Designing a helical minibinder against MbeC

The surface our binder covers on the conjugative accessory protein MbeC, from Oscillospiraceae, is a long, mostly helical face where hydrophobic side chains mix with asparagines and other polar groups. The binder has 64 residues and lays two helices against it. All structures and binding effects here are computed estimates that experiments would have to confirm.

Target sequence: MKRNNVKQITIRLTADEYAHVKQLSKSSGLKMEPAIRALVMGVNLYPRPPDEYAEIRRQLAAIGNNINQITRAVNARGFATKEDIAAITAAQEKIWSITERL

Starting binder: MSLEEAAEIILELLLHIVVIAIIFSDDDDDDGDDFFSFGSSVFKNVSSFFRIVERQERERRERE

A model of the two together, with the target as the first chain:
């Protein structure tokens, strides 16, 4: 008789993690392997949404590029205008708005 | 705009840039260095911008 769909992994657990799994095994009446299998099949992990992370990084990079363009021009001219200061202030407020949602 | 107001805005911007660079730096990701390098460029340019604004405000006050 062949069991073709069994994969084996090896993990390391802290003493507290091992004690927790052992407690669940005792309370459930399952041996360790079926108790672990039940936890794996019954738990949903929520990965960080990659599209939201990438979009936030793209928005921050675009704002940073705008800041660089403004500050490079000011640094080359040697003076800042009121419009330059207002643009930097607006860019800072936009960065704060994006990071506040994190 | 007063020098104090400009300095506060610039300092907050520099702090946000540092926080963003830390949050989006990933210890196990090759791309973390590229984003940190970008943040360093922005920080340098904003620091130079602040020195210009500070000097400009000091010169304006001396004329008054």
């Amino acid at each position: 008789m062949k069991r073709n769909n069994v994969k084996q992994i090896t993990i390391r657990l802290t003493a507290d993690e091992y004690a927790h799994v052992k407690q669940l095994s005792k309370s459930s009446g399952l041996k360790m392997e079926p108790a672990i299998r039940a936890l794996v099949m019954g738990v949903n992990l929520y990965p960080r949404p990659p599209d939201e992370y990438a979009e936030i990084r793209r928005q921050l990079a675009a704002i940073g590029n705008n800041i660089n363009q403004i500050t490079r021009a000011v640094n080359a001219r040697g003076f800042a205008t009121k419009e330059d200061i207002a643009a930097i202030t607006a860019a800072q407020e936009k960065i704060w708005s994006i990071t506040e949602r994190l | 705009m007063s020098l104090e107001e400009a300095a506060e805005i610039i300092l907050e911007l520099l702090l946000h840039i540092v926080v963003i660079a830390i949050i989006f730096s990933d210890d196990d990701d090759d791309d973390g260095d590229d984003f940190f390098s970008f943040g360093s460029s922005v920080f340098k340019n904003v620091s130079s911008f602040f020195r210009i604004v500070e000097r400009q405000e000091r010169e304006r006050r001396e004329r008054e």

Initially, the binder's first helix runs from target Thr89 past Trp96 to Leu60 and Tyr53, while its second follows the target from Arg57 to the loop around Phe79. Each design is made from the best one so far, the template, and mutations always refer to the binder.

We begin with H16W+F35W+F49L. Binder His16 rests on target Ile95 and Trp96, Phe35 on target Arg57, and Phe49 among target Thr71, Val74, Ala80, Ile85 and Ile88. The mutations boost predicted affinity, and this becomes the template. Trp16 now meets target Trp96 and Thr99, Trp35 adds target Ala61, and Leu49 keeps target Thr71, Val74 and Ile88. The hydrogen bond to target Asn75 passes from binder position 49 to Ser48. The smaller leucine may let the helix settle better, though no single mutation can take the credit.

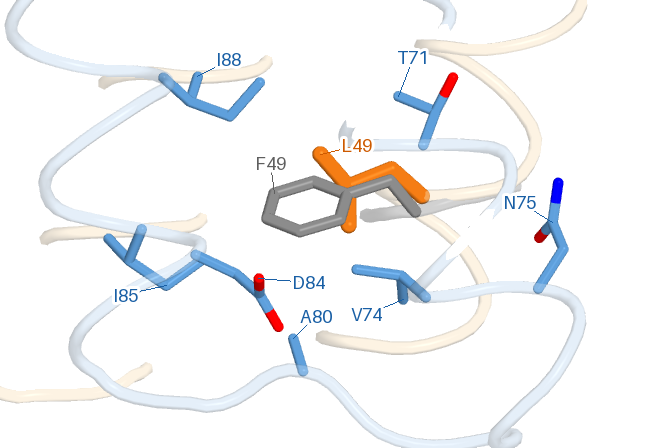
F49L, with the old side chain gray, the new one orange, and target residues including Thr71, Val74 and Ile88 blue. Throughout, dashed lines are the polar contacts of just the one model drawn; the text counts only contacts that most of the models share.

In A6N+I10A+L13Q+N45L, binder Ala6 and, marginally, Ile10 start against target Ile85, Leu13 lies on target Ile67 and Gln92, and Asn45 hydrogen-bonds to target Asn68. As modeled, the set appears to impair binding severely. No reliable complex emerges; plausibly it hurts to put polar groups on hydrophobic surface while removing a hydrogen bond.

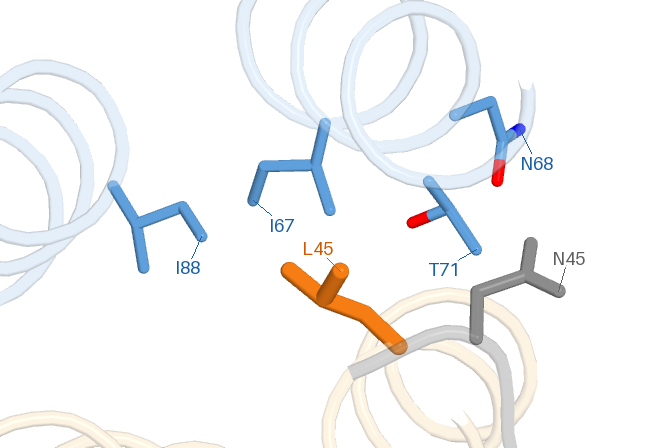
N45L beside target Ile67, Asn68 and Thr71.

G32A+G39M replaces two second-helix glycines, neither in steady contact with the target. With these changes, the template is predicted to be outperformed, so both carry forward. The new residues make no steady contact either, and binder Ile9 loosens from target Thr89, so contacts do not explain the gain. Replacing flexible glycines may stabilize the helix.

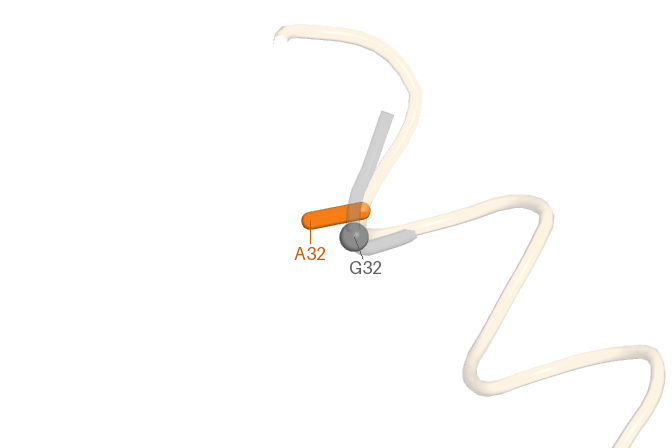
G32A, with no target residue near enough to draw.

I20M+F24L+N45Q+I52N spans the interface. Binder Ile20 and Phe24 cover the patch around target Leu60, Asn45 bonds to target Asn68, and Ile52 sits on target Val74, Asn75 and Phe79. Carrying these mutations, the binder forms a predicted interaction far weaker than the template's. Its placement becomes uncertain, perhaps partly because asparagine at 52 is a poor partner for nonpolar surface.

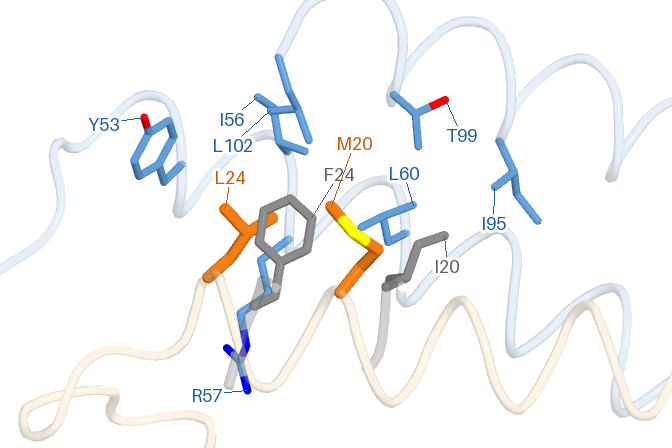
F24L and I20M near target Tyr53, Ile56, Leu60 and Thr99.

F38A+L49A alters binder Phe38, which lies over target Ala61, Gly64 and Asn65, and Leu49, against target Thr71, Val74 and Ile88. Our model suggests that the pair greatly hinders recognition. There is no convincing bound arrangement, probably because methyl groups cannot fill the space these side chains occupied.

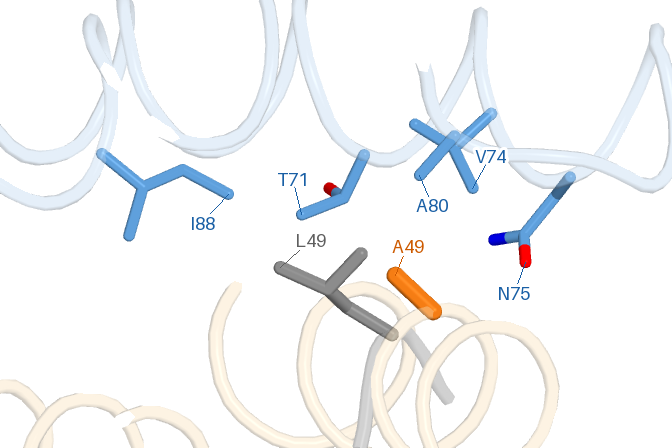
L49A facing target Thr71, Val74 and Ile88.

F38E+V42H+I52E changes binder Phe38 and Val42, both over target Gly64, and Ile52, beside target Val74 and Phe79. With these in place, computed binding is much weaker than for the template. The binder finds no clear position, and the cost of burying two carboxylates is a likely reason.

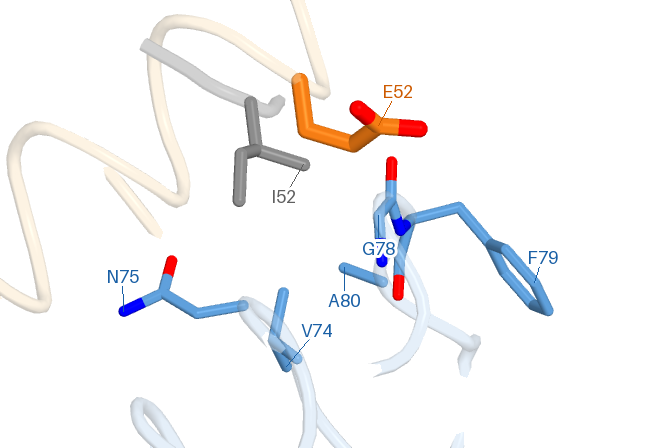
I52E, laid onto the template's pose, near target Val74, Asn75 and Phe79.

Next is I9V+F24L+W35F+F38H. Binder Ile9 grazes target Thr89, Phe24 contacts target Tyr53, Ile56, Arg57, Leu60 and Leu102, Trp35 leans on target Arg57, and Phe38 covers target Ala61, Gly64 and Asn65. These mutations raise predicted affinity and give us a new template. Val9 settles on target Thr89, Leu24 keeps target Tyr53 and makes a backbone hydrogen bond to Arg57, and Phe35 reaches target Leu60. His38 hydrogen-bonds to target Asn65 and the Ala61 backbone, suggesting that a polar ring suits this spot. F24L, earlier part of a losing set, is evidently acceptable in this company.

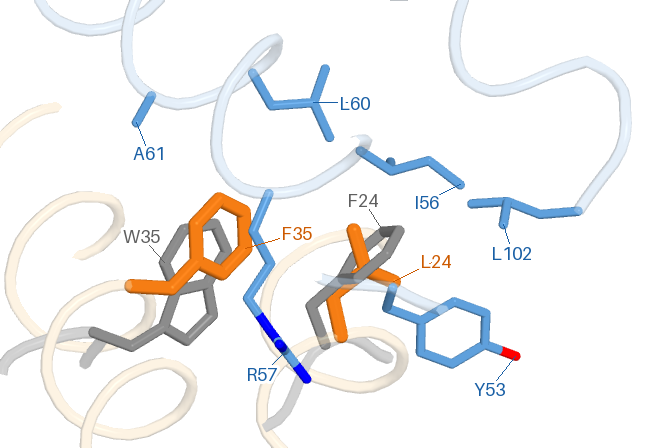
F24L and W35F around target Tyr53, Arg57 and Leu60.

L13S+H38S exchanges that histidine, bonded to target Asn65, along with binder Leu13, on target Ile67 and Gln92. The modeled pair appears to impair binding badly. No dependable complex forms; serine is probably too short to reproduce the packing at either site.

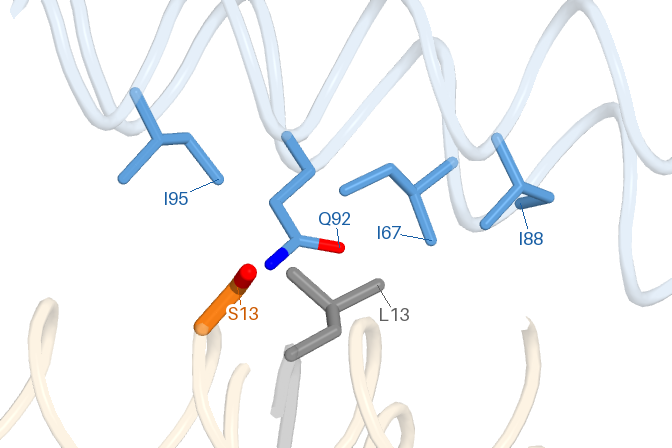
L13S, placed in the template's pose, near target Ile67 and Gln92.

L24R+D31Y involves binder Leu24, against target Tyr53, and Asp31, which only brushes target Arg57. If these mutations go ahead, the template is expected to be the better binder by far. The model cannot place the variant with confidence. Arginine at 24 would bring charge into a largely hydrophobic patch, close to the target's own Arg57, which may explain it.

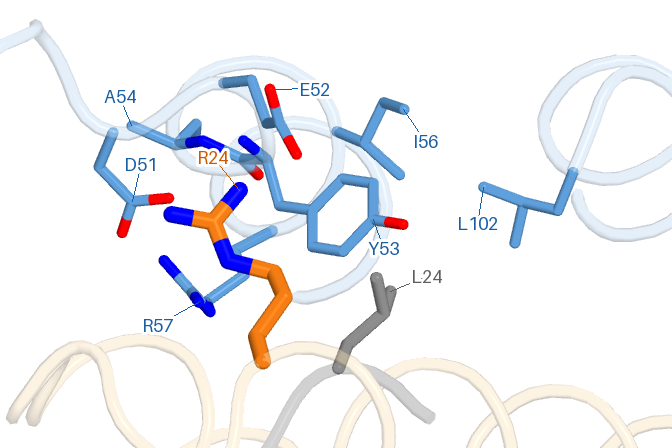
L24R, overlaid on the template's pose, near target Tyr53, Ile56 and Arg57.

In L13A+D27L+D31G+F35R, the binder's two aspartates have little contact, whereas Leu13 touches target Ile67 and Gln92, and Phe35 touches target Arg57 and Leu60. This binder's predicted interaction is far weaker than the template's. Without a settled structure we can only infer causes: lost packing at 13, charge repulsion at 35, or a glycine loosening the helix.

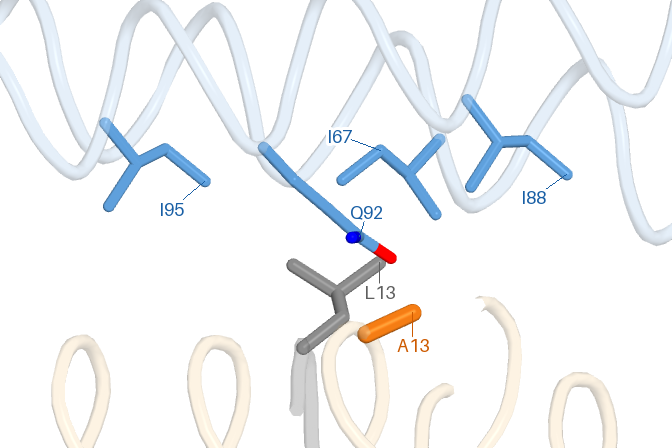
L13A opposite target Ile67, Ile88, Gln92 and Ile95.

E12Q+N45Q+I52V+Q56E concerns hydrogen bonds from binder Glu12, Asn45 and Gln56 to target Gln92, Asn68 and the Ala80 backbone, respectively, plus Ile52 beside target Phe79. The model suggests that recognition suffers greatly. Conservative as the swaps look, no trustworthy complex remains, so side-chain length and hydrogen-bond geometry may be closely constrained here.

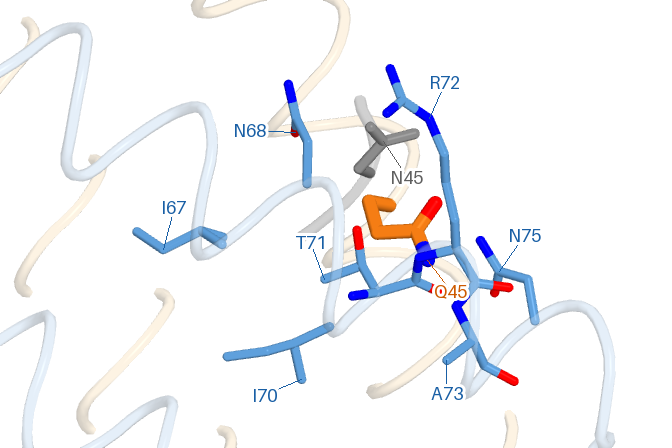
N45Q, set in the template's pose, near target Asn68 and Thr71.

For W16L+V18A+V19Y+S41D, binder Trp16 starts on target Trp96, Ser41 skims target Asn68, and the valines have no steady partner. With these mutations in place, predicted binding is stronger than for the template, and all are kept. Leu16 fits against both Ile95 and Trp96 of the target, while Asp41 joins binder Asn45 in hydrogen-bonding to target Asn68. Either could contribute, as could indirect effects of binder Ala18 and Tyr19, which still lack steady contacts.

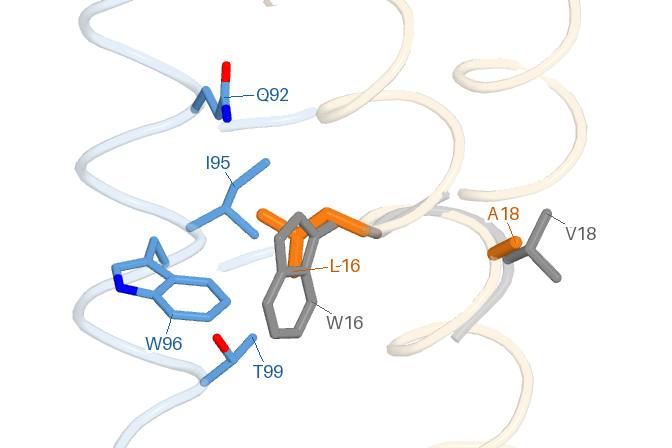
W16L and V18A, with target Gln92, Ile95, Trp96 and Thr99.

I20M+H38V+L49W+V53M changes binder Ile20, on target Leu60 and Thr99; His38, at target Ala61 and Asn65; Leu49, on target Thr71, Val74 and Ile88; and Val53, just reaching target Ala80 and Ile85. The mutations sharply compromise predicted affinity. The docking is unresolved, but tryptophan may crowd the site at 49, and valine cannot supply histidine's side-chain hydrogen bonds.

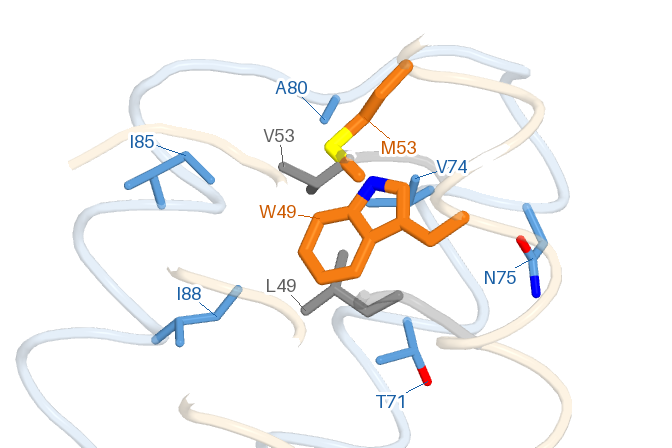
L49W and V53M near target Val74, Ala80, Ile85 and Ile88.

In L13K+D29Y+A32L+S48E, binder Leu13 starts on target Ile67 and Gln92, Asp29 and Ala32 lie at the fringe of target Arg57, and Ser48 bonds to target Asn75. Modeled together, the changes appear to damage binding heavily, leaving no credible placement. Lysine's charge may be unwelcome beside target Ile67. Every replacement of Leu13 has accompanied a large loss, although none was made alone.

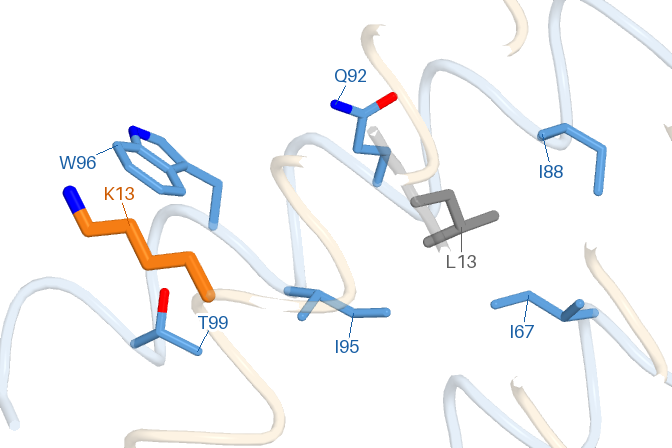
L13K, superposed on the template's pose, near target Ile67, Gln92 and Ile95.

D27T+V42I+I52P+R55K acts on binder Asp27, salt-bridged to target Arg57; Val42, on target Gly64 and Ile67; Ile52, on target Val74, Asn75 and Phe79; and Arg55, bonded to the target's Gly78 backbone. With these changes made, the template is predicted to remain much the better binder. No well-defined complex results. Proline probably disturbs the helix, and threonine cannot keep the salt bridge.

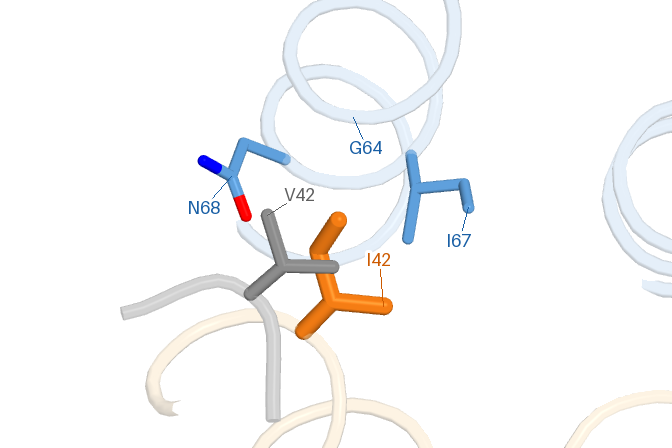
V42I, laid onto the template's pose, beside target Gly64, Ile67 and Asn68.

In M1E+E12R+D29L+F35L, binder Met1 starts on target Ile85, Glu12 bonds to target Gln92, Asp29 grazes target Arg57, and Phe35 covers target Arg57 and Leu60. Carrying these mutations, the binder has a much weaker computed interaction than the template. Glu1 makes no steady contact and Arg12 scarcely reaches target Gln92, although Leu35 keeps its partners and adds target Ala61. Elsewhere contacts are both gained and lost, so the explanation is incomplete, but weaker anchoring near the binder's N-terminus may matter.

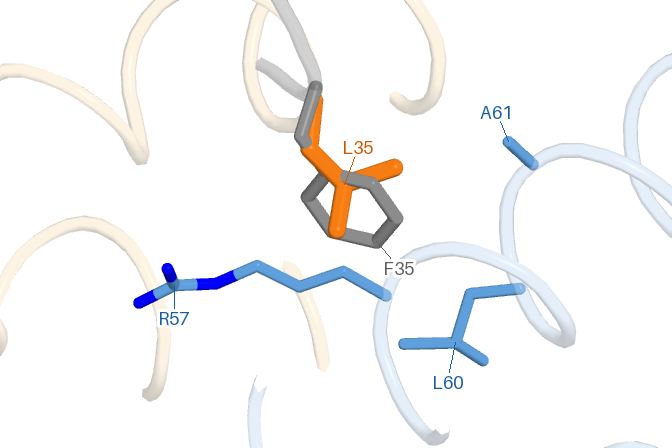
F35L against target Arg57, Leu60 and Ala61.

The best design is therefore the one produced by W16L+V18A+V19Y+S41D. It is predicted to bind far better than the start, with a confidently modeled interface, and in total carries I9V+H16L+V18A+V19Y+F24L+G32A+F38H+G39M+S41D+F49L.

Final binder: MSLEEAAEVILELLLLIAYIAIILSDDDDDDADDFFSHMSDVFKNVSSLFRIVERQERERRERE

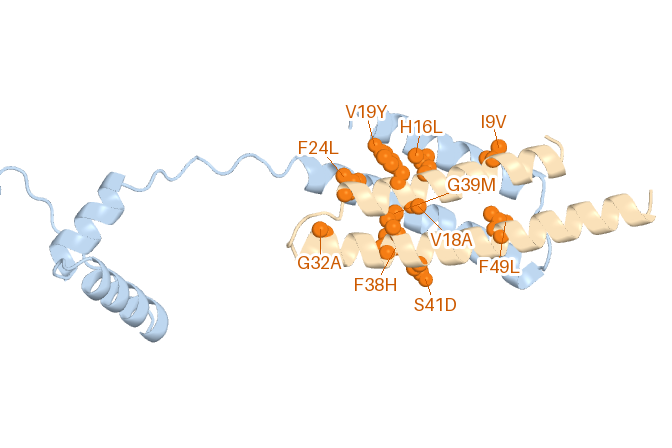
The final complex, with the target pale blue, the binder pale orange, and side chains that differ from the start as orange spheres.

What the predictions favor against this target is medium-sized hydrophobic side chains edged by well-placed polar ones. On the binder's first helix, that means Leu13 against target Ile67 and Gln92, Leu16 against target Ile95 and Trp96, and Ile20 and Leu24 over the target's Leu60 and Tyr53 patch. On the second, it means an aromatic residue at 35 beside target Arg57, a ring such as histidine at 38, valine at 42 over target Gly64, and Leu49 and Ile52 around target Val74. Helix-friendly replacements for the glycines at 32 and 39 are also favored.

The favored polar pairings are binder Glu12 with target Gln92, Asp27 with target Arg57, Asp41 and Asn45 with target Asn68, Ser48 with target Asn75, and Arg55 and Gln56 with the backbone of the target's loop. Because mutations came in groups, advice on any one position is an inference. With that caution, the predictions argue against shrinking Leu13 or making it polar, putting charge at 24 or 35, losing the ring at 38, going as small as alanine or as large as tryptophan at 49, and replacing the binder's Asn45 or Ile52.